# Mutating a nanobody against a cation-transporting ATPase

The starting design is a 126-residue nanobody modelled against a cation-transporting ATPase from Pseudonocardiaceae, whose sequence here may represent just one domain. All structures and outcomes below are computed, not measured, and real binding may differ.

Target sequence: MSTASYTVTGMTCQHCVASVTEEIGEIAGVTDVAVDLPTGAVTVTSDDEISPDAVRDAVHEAGYQLV

Starting nanobody: EVQLVESGGGVVQPGGSLRLSCAASGFGIIHHRMYWYRQAAGIERELIASINSRGRRKYVDSVKGRFTISRDNSENTMYLQMNSLRAEDTGLYYCARRKLHYYGGKITLRKDLEYWGQGTLVTVSS

Computed backbone of the complex, before any changes:
């Protein structure tokens, strides 16, 4: 079990956060995603360590930016 | 309350076509990744297609080129156009959305939690 933290910019509404959360949840091995809208903080829990590039790609797919 | 209702299933010959509908209520489908799954007797549900909030479509190899996922945001309805149907496509078809928990400005998601409809039965037989 692995946990990693990220910051996402550009999320201004619940739909924005939902999209980011769902796209990160699509990464193979991800079991939990938690996103805090006010801060942009994202916590990803996974079976095995996942690539930061995979998280960046998921955030970009949702339409937002990883810091 | 989130509700999903599938329709459009029926009996069709091999090589035939069907169009399934997934009517959503309690949320806007434009804002979420939506899924189609199917379940044949004695087999676990199989993901077959998805469409995300930006309209990006994904398919499993077994249905690529035969099935097309789409949505109509004005009717809050997702569709699955199924062409060139085969006997192995027989099963109960479900639409789904991941469950999100909203609390105090936070949103959380767990891998095994989804909303499902009751399903619509597709039978492909000669």

Numbering is sequential along each chain, not by an antibody scheme. Residues belong to the nanobody unless marked as the target's.

CDR3 runs alongside a target strand, with Gly105, Ile107, Leu109 and Lys111 hydrogen-bonding backbone to backbone with target Leu37, Val35, Val33 and Thr31. Leu100 rests on a target helix, whose Glu22, Glu23 and Glu26 meet the nanobody's His32, Arg33, Tyr35 and Arg98. In CDR2, Asn52, Arg54 and Arg56 gather around target Glu61.

Each trial mutates the reference, meaning the best design so far, and is compared with it.

## Trial 1

With lysine in place of His32, glutamine in place of Lys106 and leucine in place of Ile107, predicted affinity decreases sharply. Position 32 loses its hydrogen bond to target Glu22, and position 106 shifts from target Asp36 to Ala34. Leu107 keeps the backbone pairing but touches target Ala18 instead of Thr21. Any of these could contribute, and the starting design remains the reference.

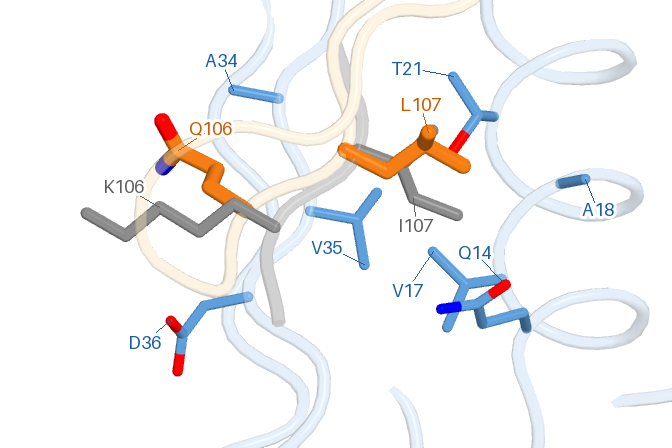
Leucine in place of Ile107 and glutamine in place of Lys106 near target Val17, Ala18, Thr21, Ala34 and Asp36, with old side chains gray, new ones orange and target residues blue. In every panel, a dashed line is a polar contact in that particular model; the text follows the consensus of the predictions, so the two can differ.

## Trial 2

Arginine in place of Lys106 is predicted to be harmless, but brings no gain and is not kept. Lysine lies against target Asp36, whereas arginine only grazes the target from Ala34 to Asp36. Neither forms a salt bridge, suggesting that positive charge does little here.

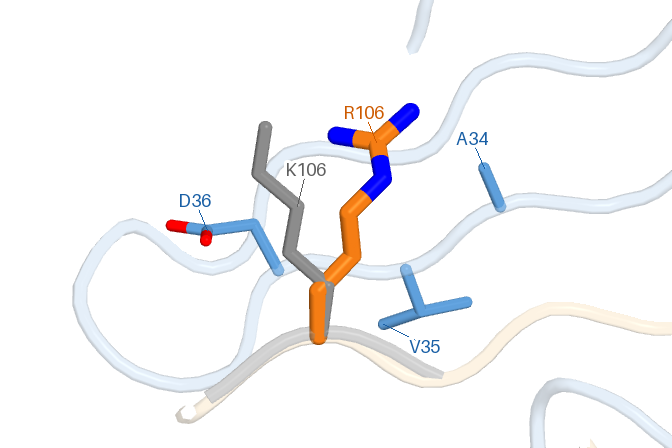
Arginine in place of Lys106, beside target Ala34, Val35 and Asp36.

## Trial 3

The design with valine in place of both Lys106 and Ile107 outperforms the reference in silico and replaces it. The contacts do not explain why: Val106 still touches target Asp36, and Val107 still meets target Val17 and Thr21 while pairing with target Val35. Beta-branched side chains favor an extended backbone, so Val106 may steady the strand pairing, although neither mutation is tested alone.

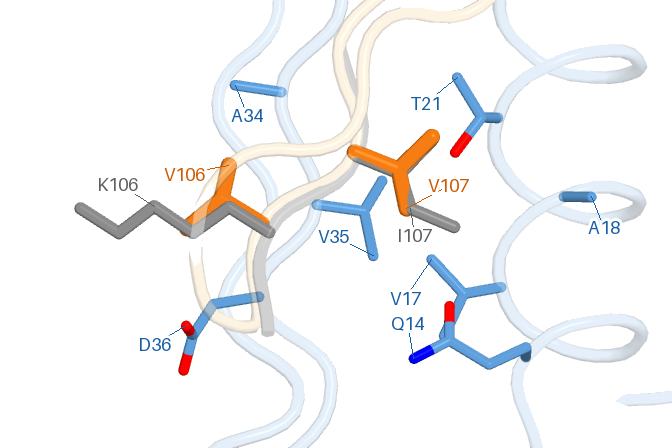
Valine in place of Lys106 and Ile107, with target Val17, Thr21, Val35 and Asp36.

## Trial 4

Leucine in place of Lys111 is predicted to be harmful and is dropped. It preserves the backbone bond and contact with target Thr31. Elsewhere, Arg98 loses its hydrogen bond to the backbone of target Gly25, and Val107 leaves target Thr21. Removing a positive charge near target Asp47 may also weaken electrostatic attraction.

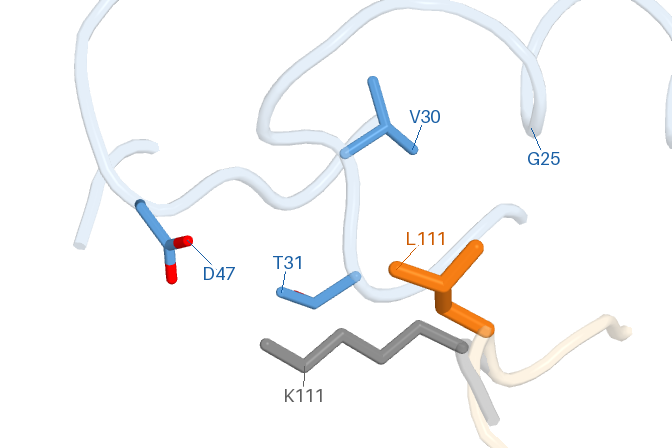
Leucine in place of Lys111, with target Gly25, Val30, Thr31 and Asp47.

## Trial 5

Leucine in place of Arg54 and tyrosine in place of Arg56 make the nanobody less likely to bind, by the model, so both arginines stay. Leu54 retains contact with target Ala62 but not Gly63. Tyr56 touches target Glu61 without the former salt bridge, and Asn52 moves its hydrogen bond to that glutamate's backbone. Leaving the carboxylate short of partners is a plausible cost.

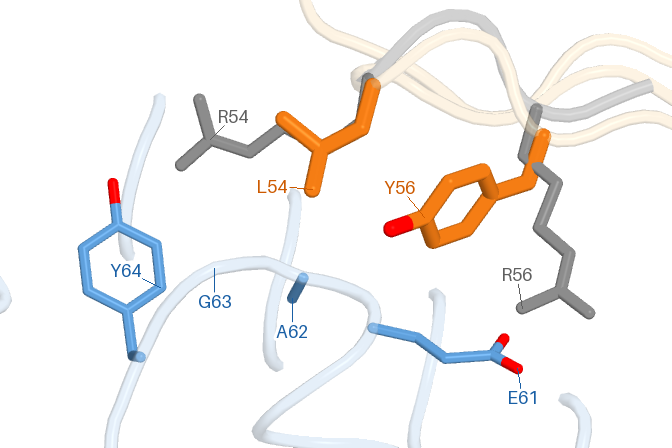
Leucine in place of Arg54 and tyrosine in place of Arg56, near target Glu61, Ala62 and Gly63.

## Trial 6

Predicted affinity holds about level with aspartate in place of Gly105, and the reference stands. The backbone bond to target Leu37 survives, and the new side chain reaches target Pro38, while Arg98 loses its bond to target Gly25. Glycine's flexibility appears not to be essential here.

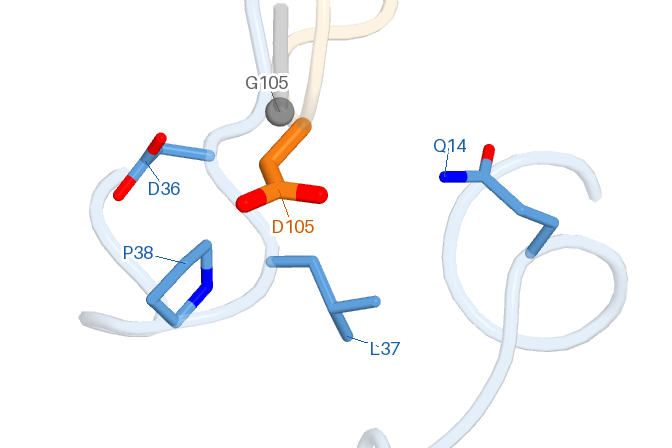
Aspartate in place of Gly105, near target Asp36, Leu37 and Pro38.

## Trial 7

Arginine in place of Asn52 underperforms in silico and is set aside. Asparagine hydrogen-bonds to target Glu61, whereas arginine forms salt bridges with target Glu23 and Glu61. However, Ser53 loses its hydrogen bond to target Ser19, and Arg54 its contact with target Ala62. The longer side chain may gain its partners by displacing its neighbors.

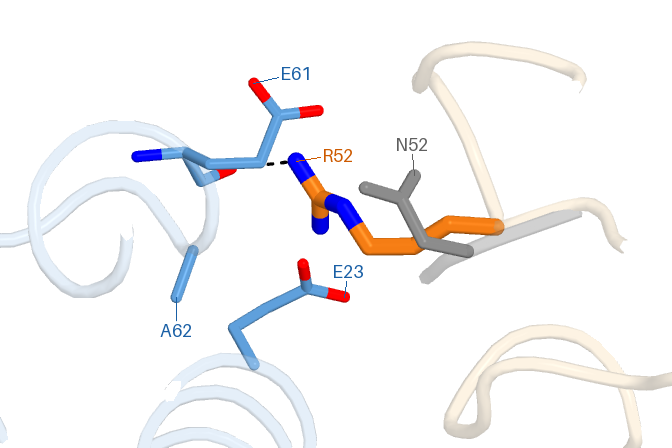
Arginine in place of Asn52, with target Glu23, Glu61 and Ala62.

## Trial 8

With lysine in place of Arg110, the design is about as likely to bind, by the model, and arginine is retained. Either residue forms a salt bridge with target Asp32, so the shape of the charged group seems to matter little.

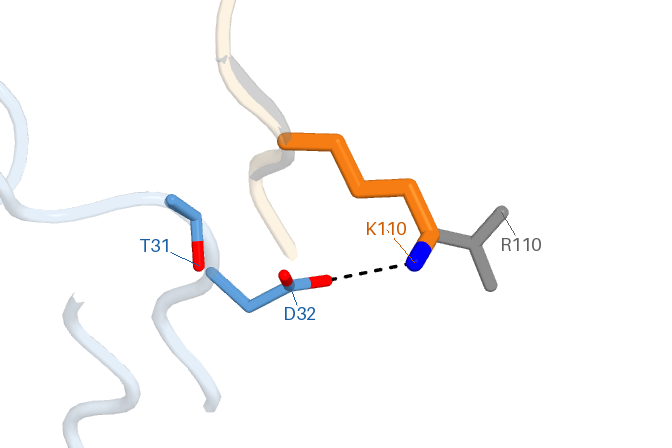
Lysine in place of Arg110, beside target Thr31 and Asp32.

## Trial 9

Asparagine in place of both His32 and Arg56, together with histidine in place of Lys111, is predicted to be harmful; none is kept. Asn32 preserves the hydrogen bond to target Glu22, and His111 adds one to the backbone of target Thr31. Asn56 touches target Glu61 but cannot form the salt bridge. Reduced positive charge at 56 and 111 may be responsible, though the effects are not separated.

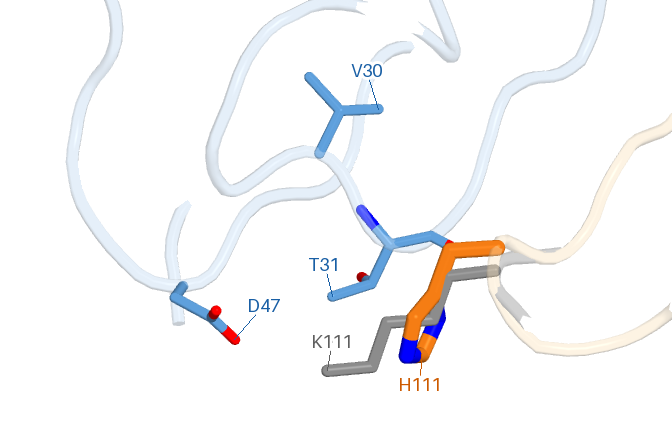
Histidine in place of Lys111, with target Val30, Thr31 and Asp47.

## Trial 10

Combining tyrosine in place of Arg33, asparagine in place of Arg54 and methionine in place of Leu100 decreases predicted affinity greatly, and the reference holds. Tyr33 lies against the target's helical glutamates but lacks the salt bridge to target Glu23. Asn54 trades contact with target Ala62 and Gly63 for a bond to the backbone of target Glu61, while Met100 keeps leucine's partners. Lost charge is a likely contributor, alongside looser packing at Val107 and Leu109.

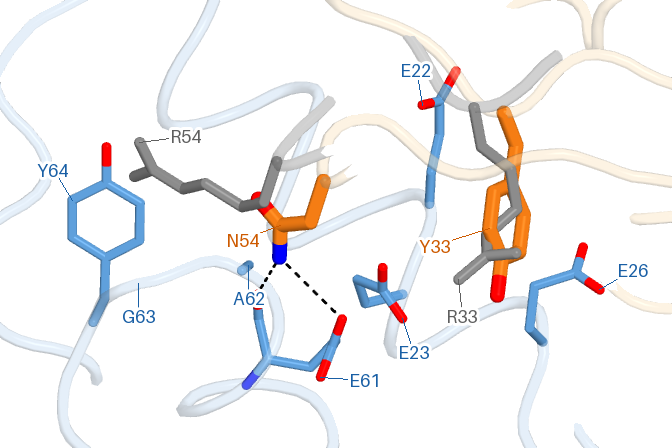
Tyrosine in place of Arg33 and asparagine in place of Arg54, with target Glu22, Glu23, Glu26 and Glu61.

## Trial 11

Isoleucine in place of Gly105 underperforms the reference in silico and is discarded. Like aspartate, it keeps the bond to target Leu37 and reaches target Pro38. Here, though, Val107 loses its packing against target Thr21, and Leu109 against target Val33. A bulky, branched residue may shift the strand that follows it.

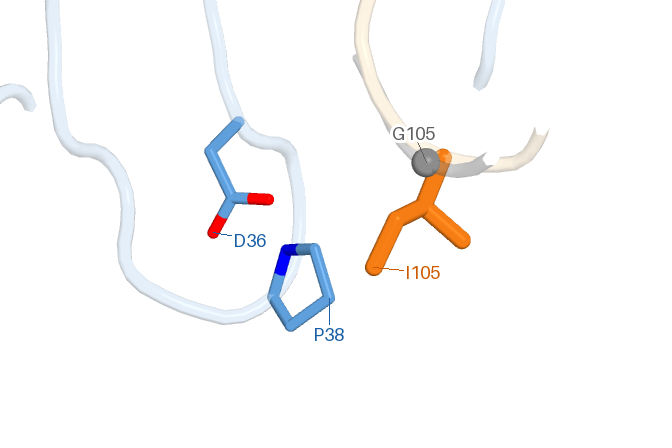
Isoleucine in place of Gly105, near target Asp36 and Pro38.

## Trial 12

Phenylalanine in place of His31 and threonine in place of His101 leave predicted affinity essentially unchanged and are not carried forward. Phe31 rests against target His15 as histidine does, suggesting that either ring serves. Position 101 has no lasting target contact before or after.

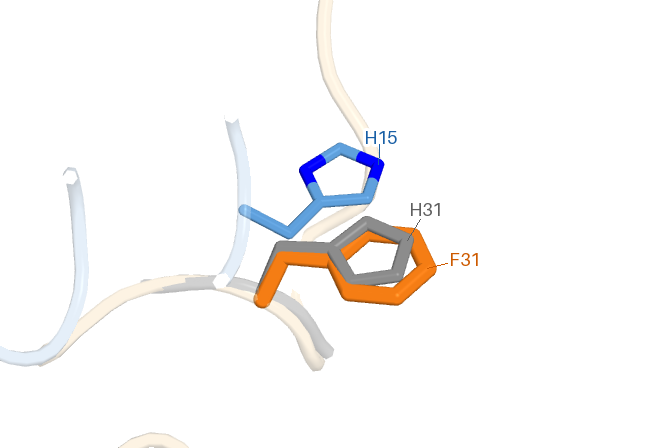
Phenylalanine in place of His31, beside target His15.

## Trial 13

With glutamate in place of Arg33, histidine in place of Tyr35 and glutamine in place of Leu100, the nanobody is far less likely to bind, by the model. The reference stays. The variant cannot be placed reliably, so its contacts are unknown. In the reference, Arg33 pairs with target Glu23, Tyr35 hydrogen-bonds to target Glu26, and Leu100 covers the helix. Glutamate would probably be repelled by this acidic patch, but the other mutations may share the blame.

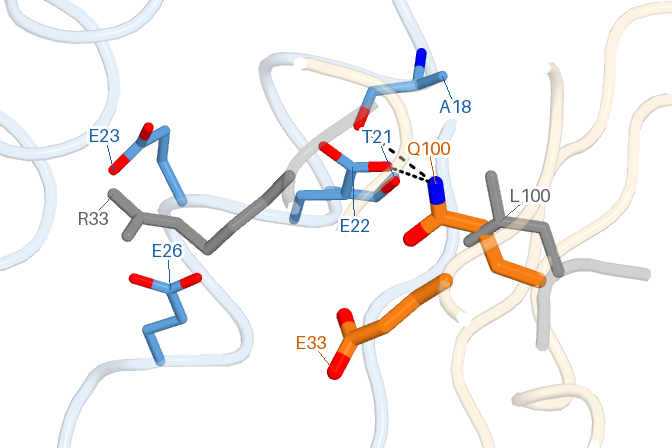
Glutamine in place of Leu100 and glutamate in place of Arg33, with target Ala18, Thr21, Glu22, Glu23 and Glu26.

## Trial 14

Arginine in place of Lys111 is predicted to be helpful and joins the reference. It keeps the backbone bond and contact with target Thr31 and adds a salt bridge to target Asp47. Its longer reach probably brings the charge within pairing distance, which fits the poorer result with uncharged leucine.

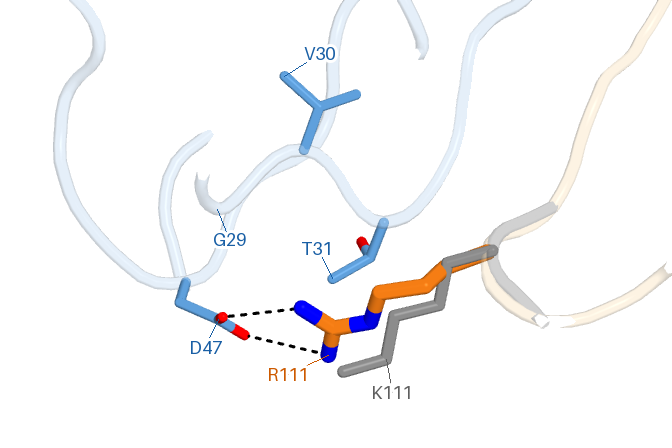
Arginine in place of Lys111, with target Gly29, Val30, Thr31 and Asp47.

## Trial 15

With lysine in place of His32, this time alone, predicted affinity decreases, and histidine stays. Lysine forms a salt bridge with target Glu22 but gives up histidine's hydrogen bond and close packing there. A compact polar group seems to suit this spot better than a flexible charged one.

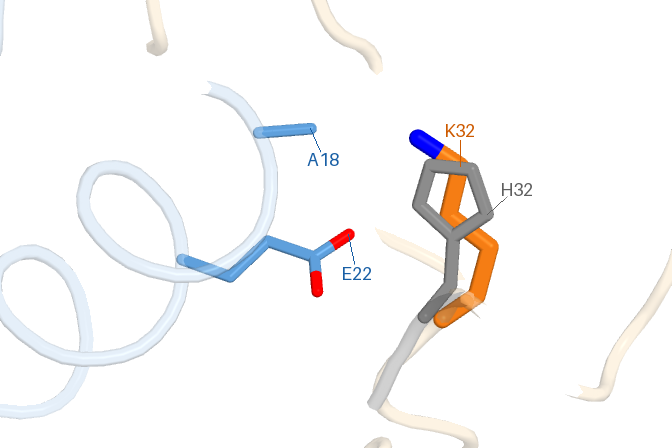
Lysine in place of His32, near target Ala18 and Glu22.

## Trial 16

Leucine in place of Gly28, isoleucine in place of Val106 and tyrosine in place of Glu114 together increase predicted affinity, giving a new reference. Ile106 touches target Asp36 as valine does, and positions 28 and 114 stay off the interface, so the contacts offer no explanation. Removing a negative charge or changing loop flexibility might help, but no single mutation can be credited.

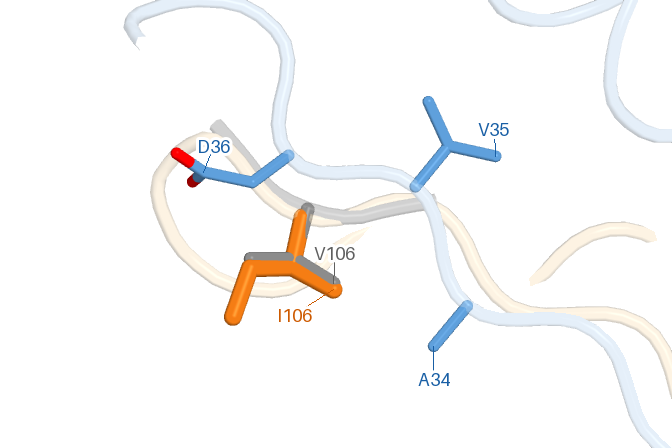
Isoleucine in place of Val106, beside target Ala34, Val35 and Asp36.

## Trial 17

Glutamate in place of His101 is predicted to be harmless, without benefit, and is not adopted. Neither residue engages the target consistently, which may be why a negative charge is tolerated here.

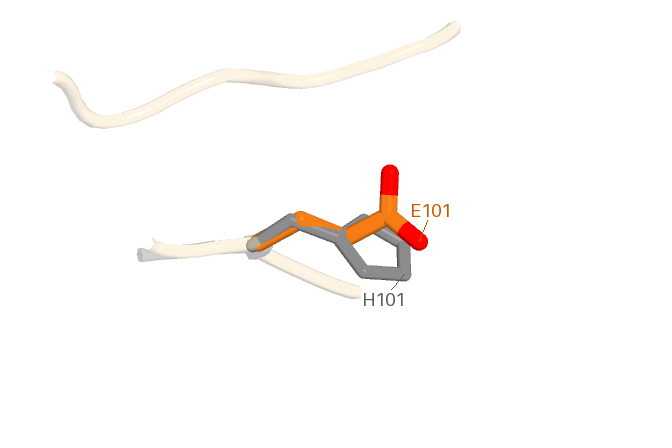
Glutamate in place of His101, with no target residue near enough to be shown.

## What this target wants from a binder

The best design comes from trial 16 and far outperforms the start in silico. It carries Leu28, Ile106, Val107, Arg111 and Tyr114 as mutations.

Final nanobody: EVQLVESGGGVVQPGGSLRLSCAASGFLIIHHRMYWYRQAAGIERELIASINSRGRRKYVDSVKGRFTISRDNSENTMYLQMNSLRAEDTGLYYCARRKLHYYGGIVTLRRDLYYWGQGTLVTVSS

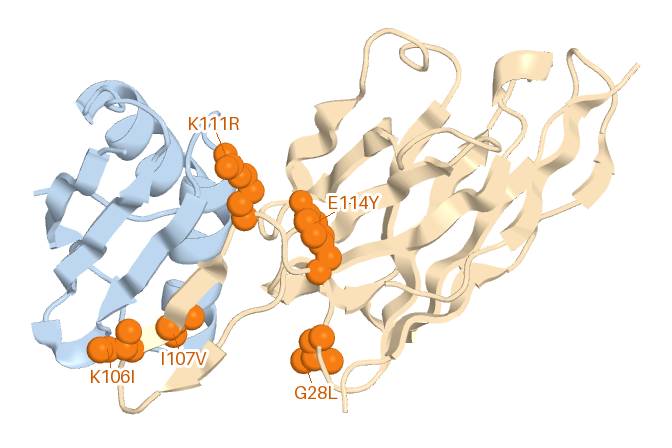
The final complex, with the target pale blue, the nanobody pale orange and side chains that differ from the start as orange spheres.

The predictions favor a CDR3 that pairs with the target's strand through the backbone at 105, 107, 109 and 111. The preferred designs have beta-branched residues at 106 and 107, with hydrophobic Leu100, Val107 and Leu109 against the target helix. Arginine or lysine at 110 meets target Asp32, and arginine at 111 reaches target Asp47.

Around the target's glutamates, the predictions favor keeping arginines at 33, 54, 56 and 98, supported by hydrogen bonds from His32, Tyr35 and Asn52. Much of that evidence comes from grouped mutations, and for Arg98 from contacts alone. Positions 31 and 101 tolerate the replacements tried.

The predictions disfavor stripping positive charge from these acidic contacts, putting bulky isoleucine at 105, or replacing compact polar residues at 32 and 52 with long basic ones. Even on this acidic surface, a new salt bridge appears to help only when the surrounding fit survives.